# Redesigning a nanobody against an Oscillospiraceae phage protein

A glutamate sits in a short loop between two strands of our target, a phage family protein from Oscillospiraceae. Its negative charge has mixed company: an aspartate follows closely, while arginines near the start of the chain bring positive charge to the same site. We follow a nanobody against this surface as a script changes its side chains. All structures here are models, so every effect on binding is a prediction and none is a measurement.

The target sequence, which may be one domain of the protein: MGLERRIYRFVDSGSDPIGIFISRLEPKMQQKIRTQIKVLTAPQCSFQPPLVKAFRLDRYKGFYELRIRLRQMVRIIFYINTEGDIVLLHGFVKRHERATEQALETARARKLALASGTAGITKLDFISGGDFDAKTL

The starting nanobody: EVQLVESGGGVVQPGGSLRLSCAASGSTVIIIYFAWYRQAPGKQRELVALIRRRGNSNSADSVKGRFTISRVNAKDTVYLQMNSLRPEDTALYYCYMFGQRLGNFENYWGQGTLVTVSS

Predicted complex (target, then binder):
């Protein structure tokens, strides 16, 4: 509705795996994730390193990885819909190289569930001061 | 390659009107949205108005009610109608497009057209 790019997150049967994942991280990491997601709301934001990686393999073409780094390497896999809005699919801590492929398989399965109508999305709204609303995550 | 060409800038008195246009040309691209940005001397580039593929549009609060973005799908052309112009609207105005080409999302910028509002 406004001038900003909209951000949605995957939800399944009342479960909010993105929200749950974020809530278990350190408060400083949670704040950094909020800040970096806010950057993505700018309509002119490019999906380029170091903030974002685009996957090149045909199986994962159209998937992107938001990269957040403090003491842990946090990653959030997303795709961009036909309206130019972001849909967050899966968050994980990258501890080894196979973690990314496993995360992409999860994200791919979730995107297929959205396409088939067996799962849904909810809008990610920012609260005053940039905090996430736990009910709308 | 996709190119955006702006036109319609110029010098106008306060209270006047201008209509900016931007034509997209080049390779086939799926247009997701167009926008107008502006940059006044010494200031950061700011979003002025945005129009989505389906025609949904909005303008920044600072220009709401005075500036209207519109689009003609048959021409891949976007317009910014600027009414009740003020000296603080003086800026270089940039056309922007977010599009998809060959499966990749890309950002495209024009070179800008200058609008000067002075007596």

Residues are numbered sequentially along each chain, without an antibody numbering scheme. At the start, the nanobody's Arg53 forms a salt bridge with that glutamate, the target's Glu83. The binder's Tyr33, Tyr37, Tyr96 and Trp109 gather around target Pro43 and Gln44, while its CDR3 loop reaches Phe47, Tyr64 and Ile80. Each step is compared with the working design, the best one so far.

## Step 1: Tyr96His

With Tyr96His in CDR3, computed binding goes up. The tyrosine lies against the target's Pro43 and Gln44 and hydrogen-bonds to the Pro43 backbone, whereas the smaller histidine keeps only the Gln44 contact. Elsewhere, binder Asn107 settles against Gln44 and the backbone of binder Phe105 gains a hydrogen bond to target Tyr64, though other contacts lapse. A smaller ring may let its neighbours sit more comfortably. His96 enters the working design.

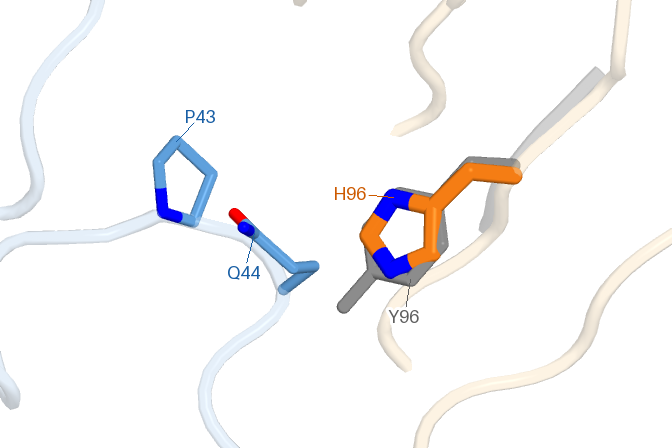
Tyr96His beside Pro43 and Gln44, with the old side chain in gray, the new one in orange and target residues in blue. The close-ups each come from a single predicted structure, whose polar contacts are dashed; only those that persist from model to model count as bonds in the text.

## Step 2: Asn56Arg

Asn56Arg in CDR2 is predicted to be harmless, but no improvement. The asparagine rests on the target's Met1, while the arginine forms a salt bridge with Glu83. Since binder Arg54 already pairs with that glutamate, another positive charge may have little to add. Asn56 stays.

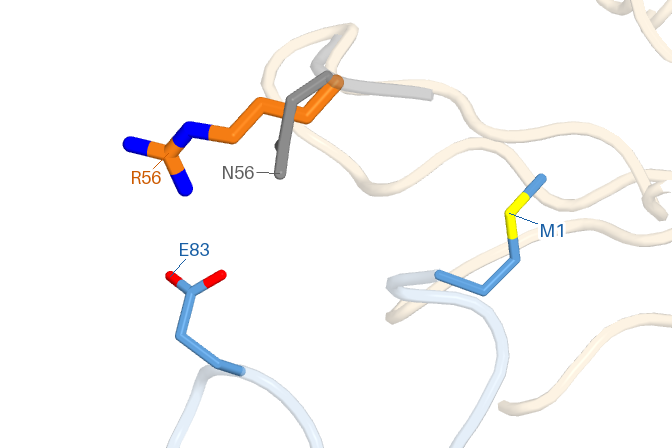
Asn56Arg with the target's Met1 and Glu83.

## Step 3: Arg54Ser

Predicted affinity holds steady with Arg54Ser, also in CDR2. The salt bridge to target Glu83 gives way to hydrogen bonds from the serine's side chain and backbone. One polar arrangement seems to stand in for the other, and the working design is unchanged.

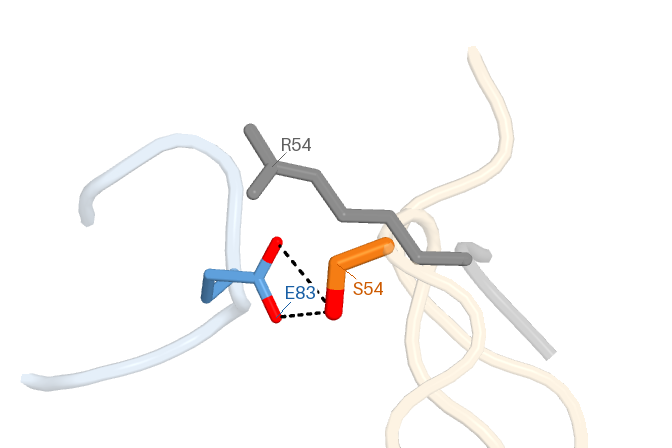
Arg54Ser next to the target's Glu83.

## Step 4: Arg54Tyr

Arg54Tyr is predicted to bind about as well as the working design. The tyrosine only grazes target Glu83, so this time nothing replaces the salt bridge. That suggests the bridge is worth little, as is common where water competes for the charges. The change is set aside.

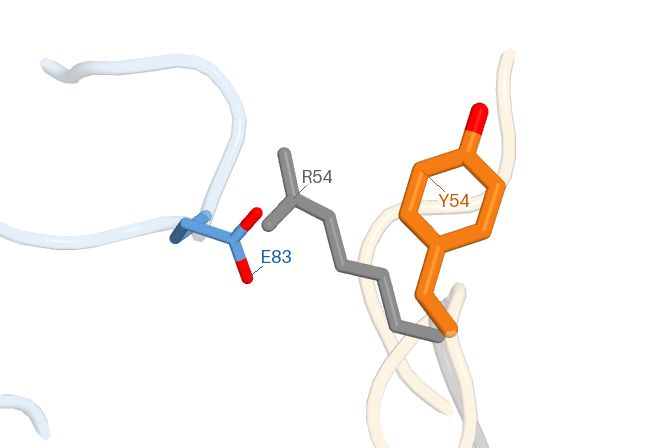
Arg54Tyr and the target's Glu83.

## Step 5: Asn58Leu

Computed binding goes down sharply with Asn58Leu. This CDR2 asparagine hydrogen-bonds to the backbone of target Met1, which the similarly sized but nonpolar leucine cannot do. A polar group may suit this spot, but the variant yields no reliable binding geometry, so the cause is uncertain. We keep Asn58.

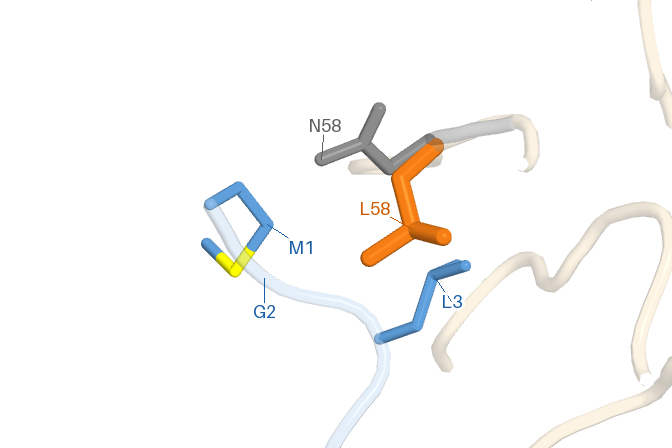
Asn58Leu laid onto the earlier design's pose, near the target's Met1, Gly2 and Leu3.

## Step 6: Tyr33Arg/Arg52Tyr

The pair Tyr33Arg/Arg52Tyr is predicted to be very harmful, and the model cannot place the nanobody with confidence. In CDR1, Tyr33 normally lies on target Pro43 and hydrogen-bonds to its backbone and to Arg5. In CDR2, Arg52 bonds to the Glu83 backbone. An arginine at 33 could be repelled by the target's Arg5, but the two changes cannot be judged separately here. Neither is kept.

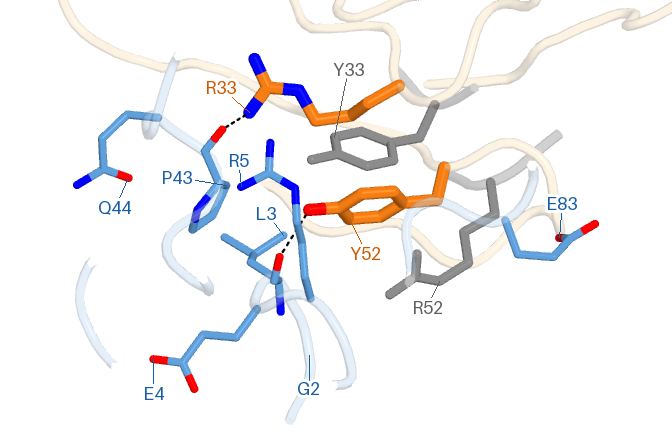
Tyr33Arg/Arg52Tyr among target residues including Arg5, Pro43 and Glu83.

## Step 7: Phe105Tyr

Adding a hydroxyl in CDR3 with Phe105Tyr makes predicted affinity decrease. Both rings sit against the target's Tyr64 and Ile80. The tyrosine gains a hydrogen bond to the Ile80 backbone and loses the one from its own backbone to Tyr64. That same bond disappears in steps 2 and 4 at no clear cost, so the contacts do not fully explain the decline. Phe105 remains.

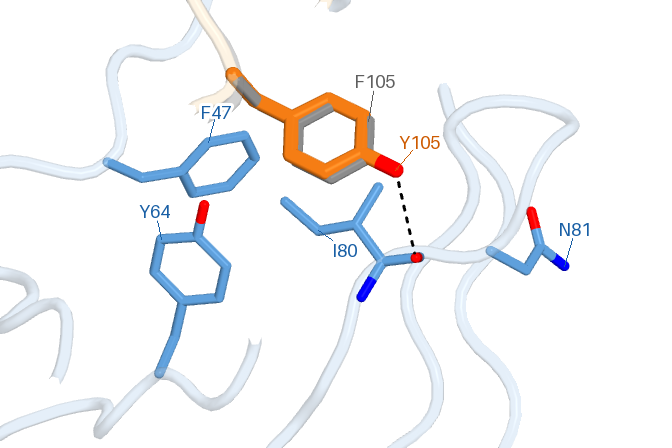
Phe105Tyr with the target's Phe47, Tyr64, Ile80 and Asn81.

## Step 8: Tyr33Trp/Phe105Asp

Tyr33Trp/Phe105Asp leaves computed binding roughly level, although the nanobody shifts on the target. Trp33 leans on target Arg5 and Gly84 in place of the tyrosine's hydrogen bonds and Pro43 contact. Asp105 touches and hydrogen-bonds to Tyr64 but gives up Ile80, and binder Tyr37 lets go of Gln44. This looks like a different fit of similar quality, which says little about either change alone. The working design stays as it is.

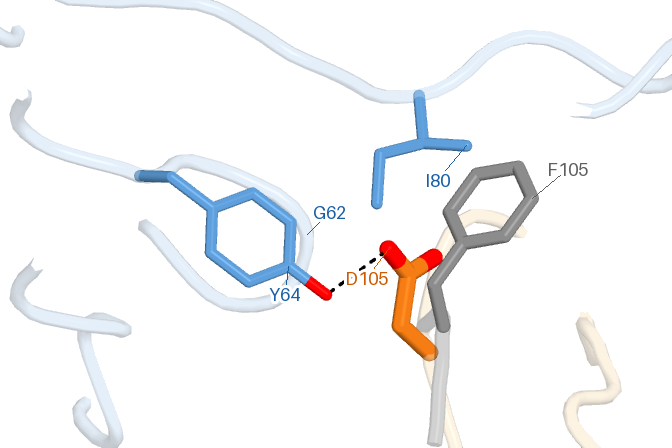
Phe105Asp near the target's Gly62, Tyr64 and Ile80, with the old binder laid onto the new pose.

## Step 9: Arg52Leu

Arg52Leu is predicted to bind far worse, with no dependable model of the complex. Arg52 sits close to the target's Arg6, a like charge that might seem worth removing. However, it also bonds to the Glu83 backbone and, in some models, pairs with Asp85. Leucine can do neither, so those attractions probably outweigh the repulsion. Arg52 is retained.

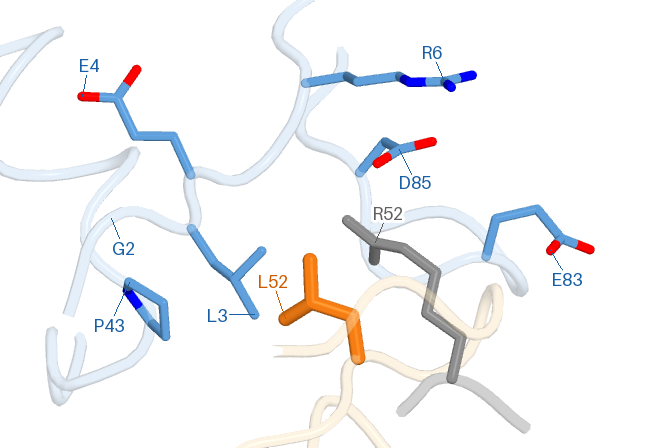
Arg52Leu among target residues including Arg6, Glu83 and Asp85.

## Step 10: Arg54Met

Arg54Met is predicted to be harmless. Methionine is long and flexible like arginine but uncharged, and it hardly meets target Glu83. As with tyrosine, the salt bridge goes without an evident penalty. With no gain either, the change is not adopted.

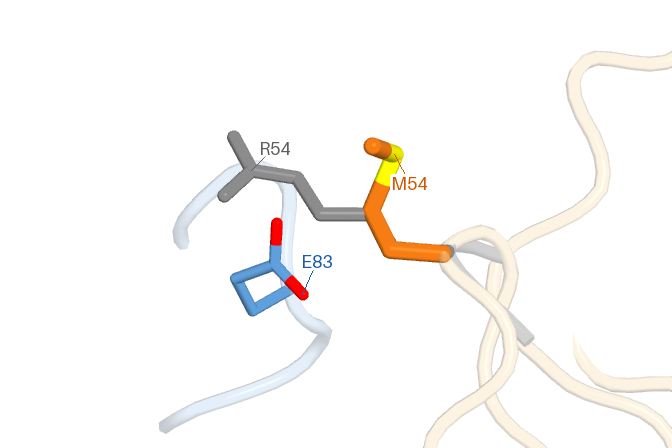
Arg54Met beside the target's Glu83.

## Step 11: Arg52Tyr/Leu102Arg

Predicted affinity decreases steeply with Arg52Tyr/Leu102Arg, and no convincing pose emerges. In the working design, Arg52 bonds to the backbone of target Glu83, and the backbone of Leu102 in CDR3 bonds to target Lys61. An arginine near that lysine might be unfavorable, but step 9 suggests that losing Arg52 could be enough. Both changes are dropped.

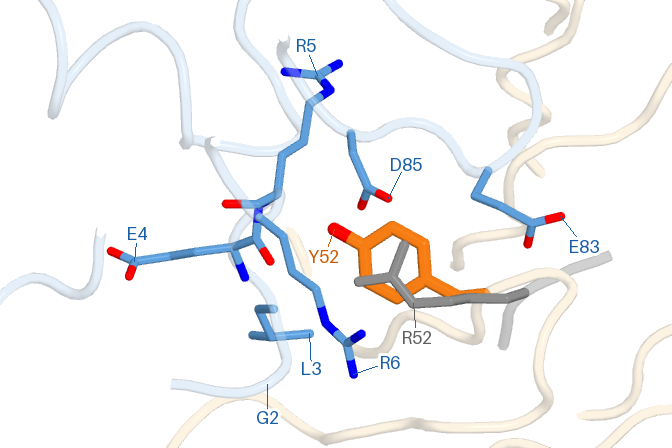
Arg52Tyr with target residues including Arg5, Arg6, Glu83 and Asp85.

## Step 12: Asn104Phe

Asn104Phe in CDR3 is predicted to be helpful. The asparagine only brushes target Tyr64, while the phenylalanine lies against Ala54, Arg56 and Lys61. Arginine and lysine have long hydrocarbon stems beneath their charged tips, so they can offer a good surface to an aromatic ring. This added packing is the likely source of the gain, although binder Arg52 also picks up its salt bridge with Asp85. Phe104 joins His96 in the working design.

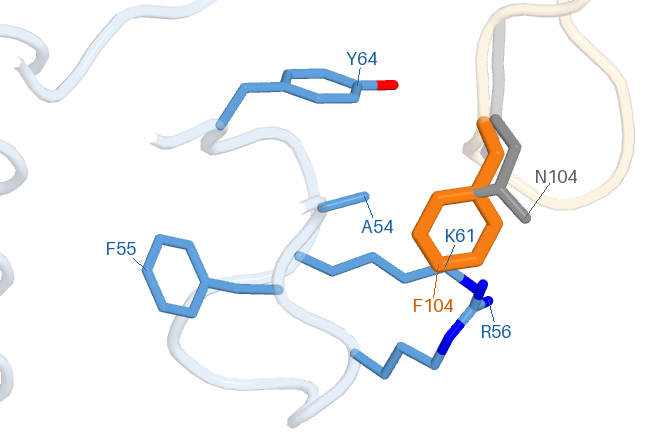
Asn104Phe with the target's Ala54, Phe55, Arg56, Lys61 and Tyr64.

## Step 13: Phe104Leu/Phe105Arg

With Phe104Leu/Phe105Arg, computed binding goes down a long way, and the nanobody's placement becomes uncertain. The pair removes the ring that covers target Ala54, Arg56 and Lys61 along with the ring against Tyr64 and Ile80. Leucine offers less surface, and arginine brings charge to a largely nonpolar spot, so either could contribute. Both phenylalanines stay.

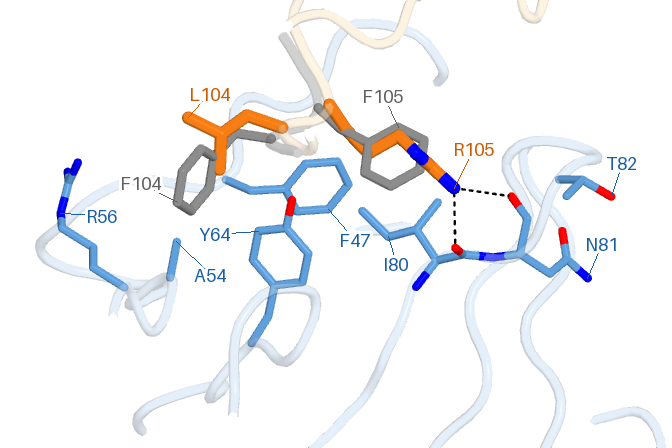
Phe104Leu/Phe105Arg near target residues including Ala54, Arg56, Tyr64 and Ile80.

## Step 14: Tyr33Glu/Phe98His

Tyr33Glu/Phe98His is predicted to bind much worse. Both new side chains engage target Arg5, Glu33 by a salt bridge and His98, in CDR3, by a hydrogen bond. In exchange, position 33 leaves Pro43 and position 98 leaves Phe47 and Gly84. The pose shifts, and binder Tyr37 loses Gln44. The new polar links apparently cannot repay the lost packing, and the pair is discarded.

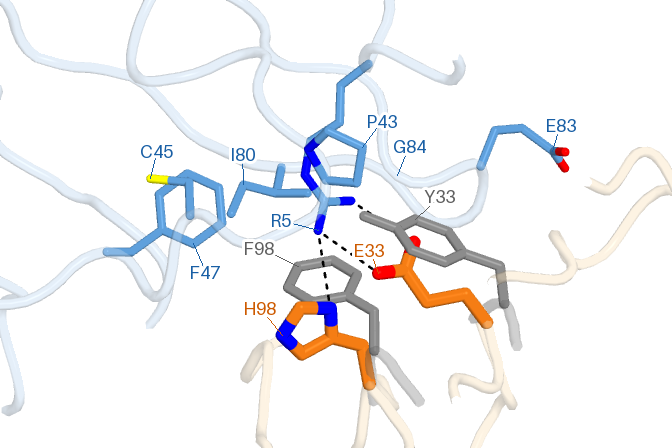
Tyr33Glu/Phe98His with target residues including Arg5, Pro43, Phe47 and Gly84.

## Step 15: Arg52Glu

Reversing a charge with Arg52Glu brings a large decrease in predicted affinity. The glutamate forms a salt bridge with target Arg6 and contacts Met1. It also loses the arginine's links to Asp85 and the Glu83 backbone, and puts negative charge near Glu83. Together with the leucine result, this suggests that position 52 needs to complement the target's acidic turn more than its Arg6. We keep the arginine.

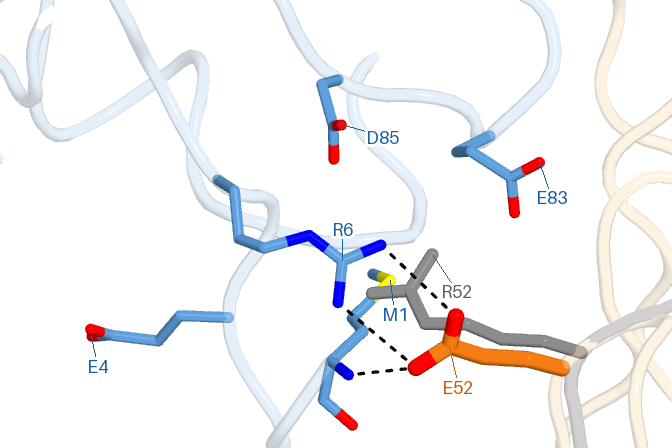
Arg52Glu with the target's Met1, Glu4, Arg6, Glu83 and Asp85.

## Step 16: Ile32Ala/Arg54Ser

Ile32Ala/Arg54Ser is predicted to bind better. In CDR1, Ile32 presses on target Glu83, whereas alanine only skims that turn. Arg54 has little contact with Glu83 in the current model, and serine hydrogen-bonds to it through both side chain and backbone. Binder Tyr33 gains contact with Gly84, Arg52 with Arg6 and Phe98 with Arg5, though Phe105 loses its packing on Tyr64.

Smaller side chains may let the turn nestle closer. Ser54 alone made no difference in an earlier design and Ala32 is untested alone, so the credit belongs to the pair. Both enter the working design.

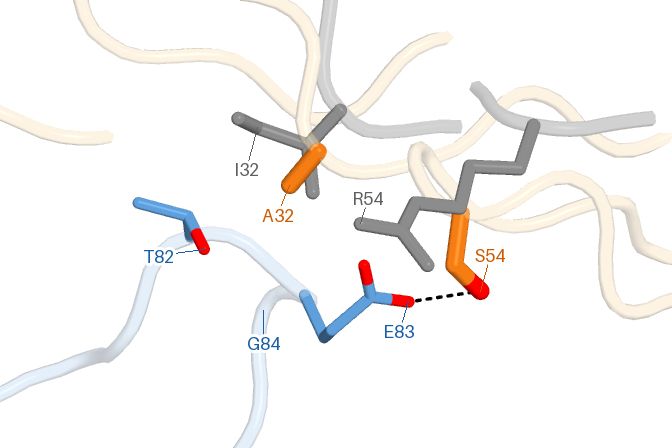
Ile32Ala/Arg54Ser beside the target's Thr82, Glu83 and Gly84.

## Step 17: Phe104Asp/Phe105Val

Phe104Asp/Phe105Val is predicted to be strongly harmful. Asp104 forms a salt bridge with target Arg56 but gives up the ring's packing on Ala54, Arg56 and Lys61. Val105 keeps the backbone bond to Tyr64 and touches Phe47, Tyr64 and Ile80. The lost ring at 104 is a plausible cause, though the pair does not isolate it. Neither change is carried forward.

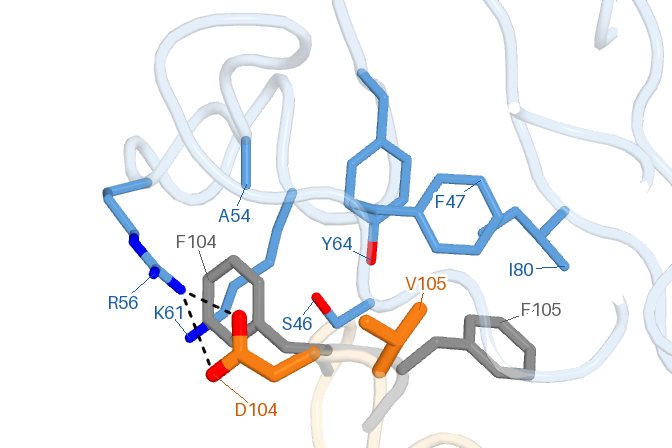
Phe104Asp/Phe105Val with target residues including Phe47, Arg56, Lys61, Tyr64 and Ile80.

## Step 18: Arg53Asn

Computed binding is essentially unchanged by Arg53Asn in CDR2. By now Arg53 rests on target Thr82, without its original salt bridge, and the shorter asparagine scarcely reaches Thr82 or Glu83. The contact appears dispensable, but removing it gains nothing, so Arg53 stays.

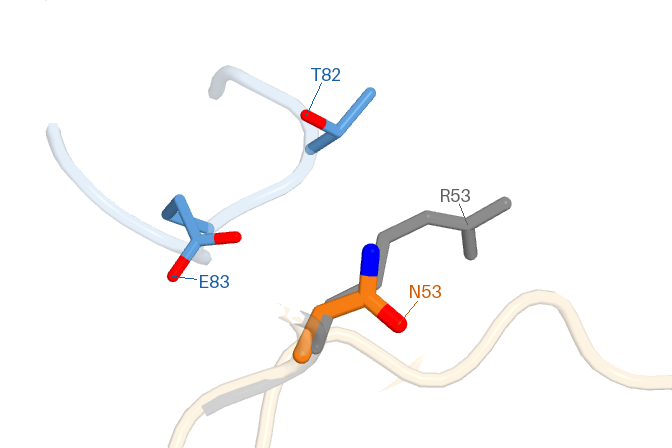
Arg53Asn near the target's Thr82 and Glu83.

## The final design

The best design carries Ile32Ala/Arg54Ser/Tyr96His/Asn104Phe. It is predicted to bind far better than the starting nanobody, with a confidently modelled interface.

Its sequence: EVQLVESGGGVVQPGGSLRLSCAASGSTVIIAYFAWYRQAPGKQRELVALIRRSGNSNSADSVKGRFTISRVNAKDTVYLQMNSLRPEDTALYYCHMFGQRLGFFENYWGQGTLVTVSS

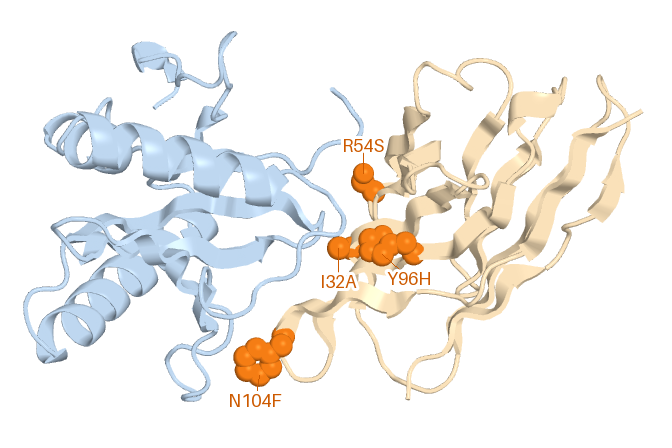
The whole final complex, with the target in pale blue, the binder in pale orange and side chains that differ from the start as orange spheres.

## What this target wants from a binder

The predictions favor aromatic packing across the site: the binder's Tyr33 on target Pro43, Phe98 against Arg5, Phe47 and Ile80, Phe104 over Ala54, Arg56 and Lys61, and Phe105 on Ile80. Target Gln44 is held by the binder's Tyr37, Asn107 and Trp109, with histidine preferred to tyrosine beside them at 96.

At the acidic turn, the models favor arginine at binder position 52, bonding to Asp85 and the backbones of Glu4 and Glu83. Every variant lacking it is predicted to bind far worse. Small residues at 32 and 54 do well together, while 53, 54 and 56 tolerate the single changes tried. Asparagine is preferred to leucine at 58, although in the final model it simply rests on target Gly2.

The predictions argue against a hydroxyl on the ring at 105, and against giving up packing to gain charge pairs. New salt bridges to the target's Arg5, Arg6, Arg56 and Glu83 all appear in these variants, and none comes with an increase in predicted affinity.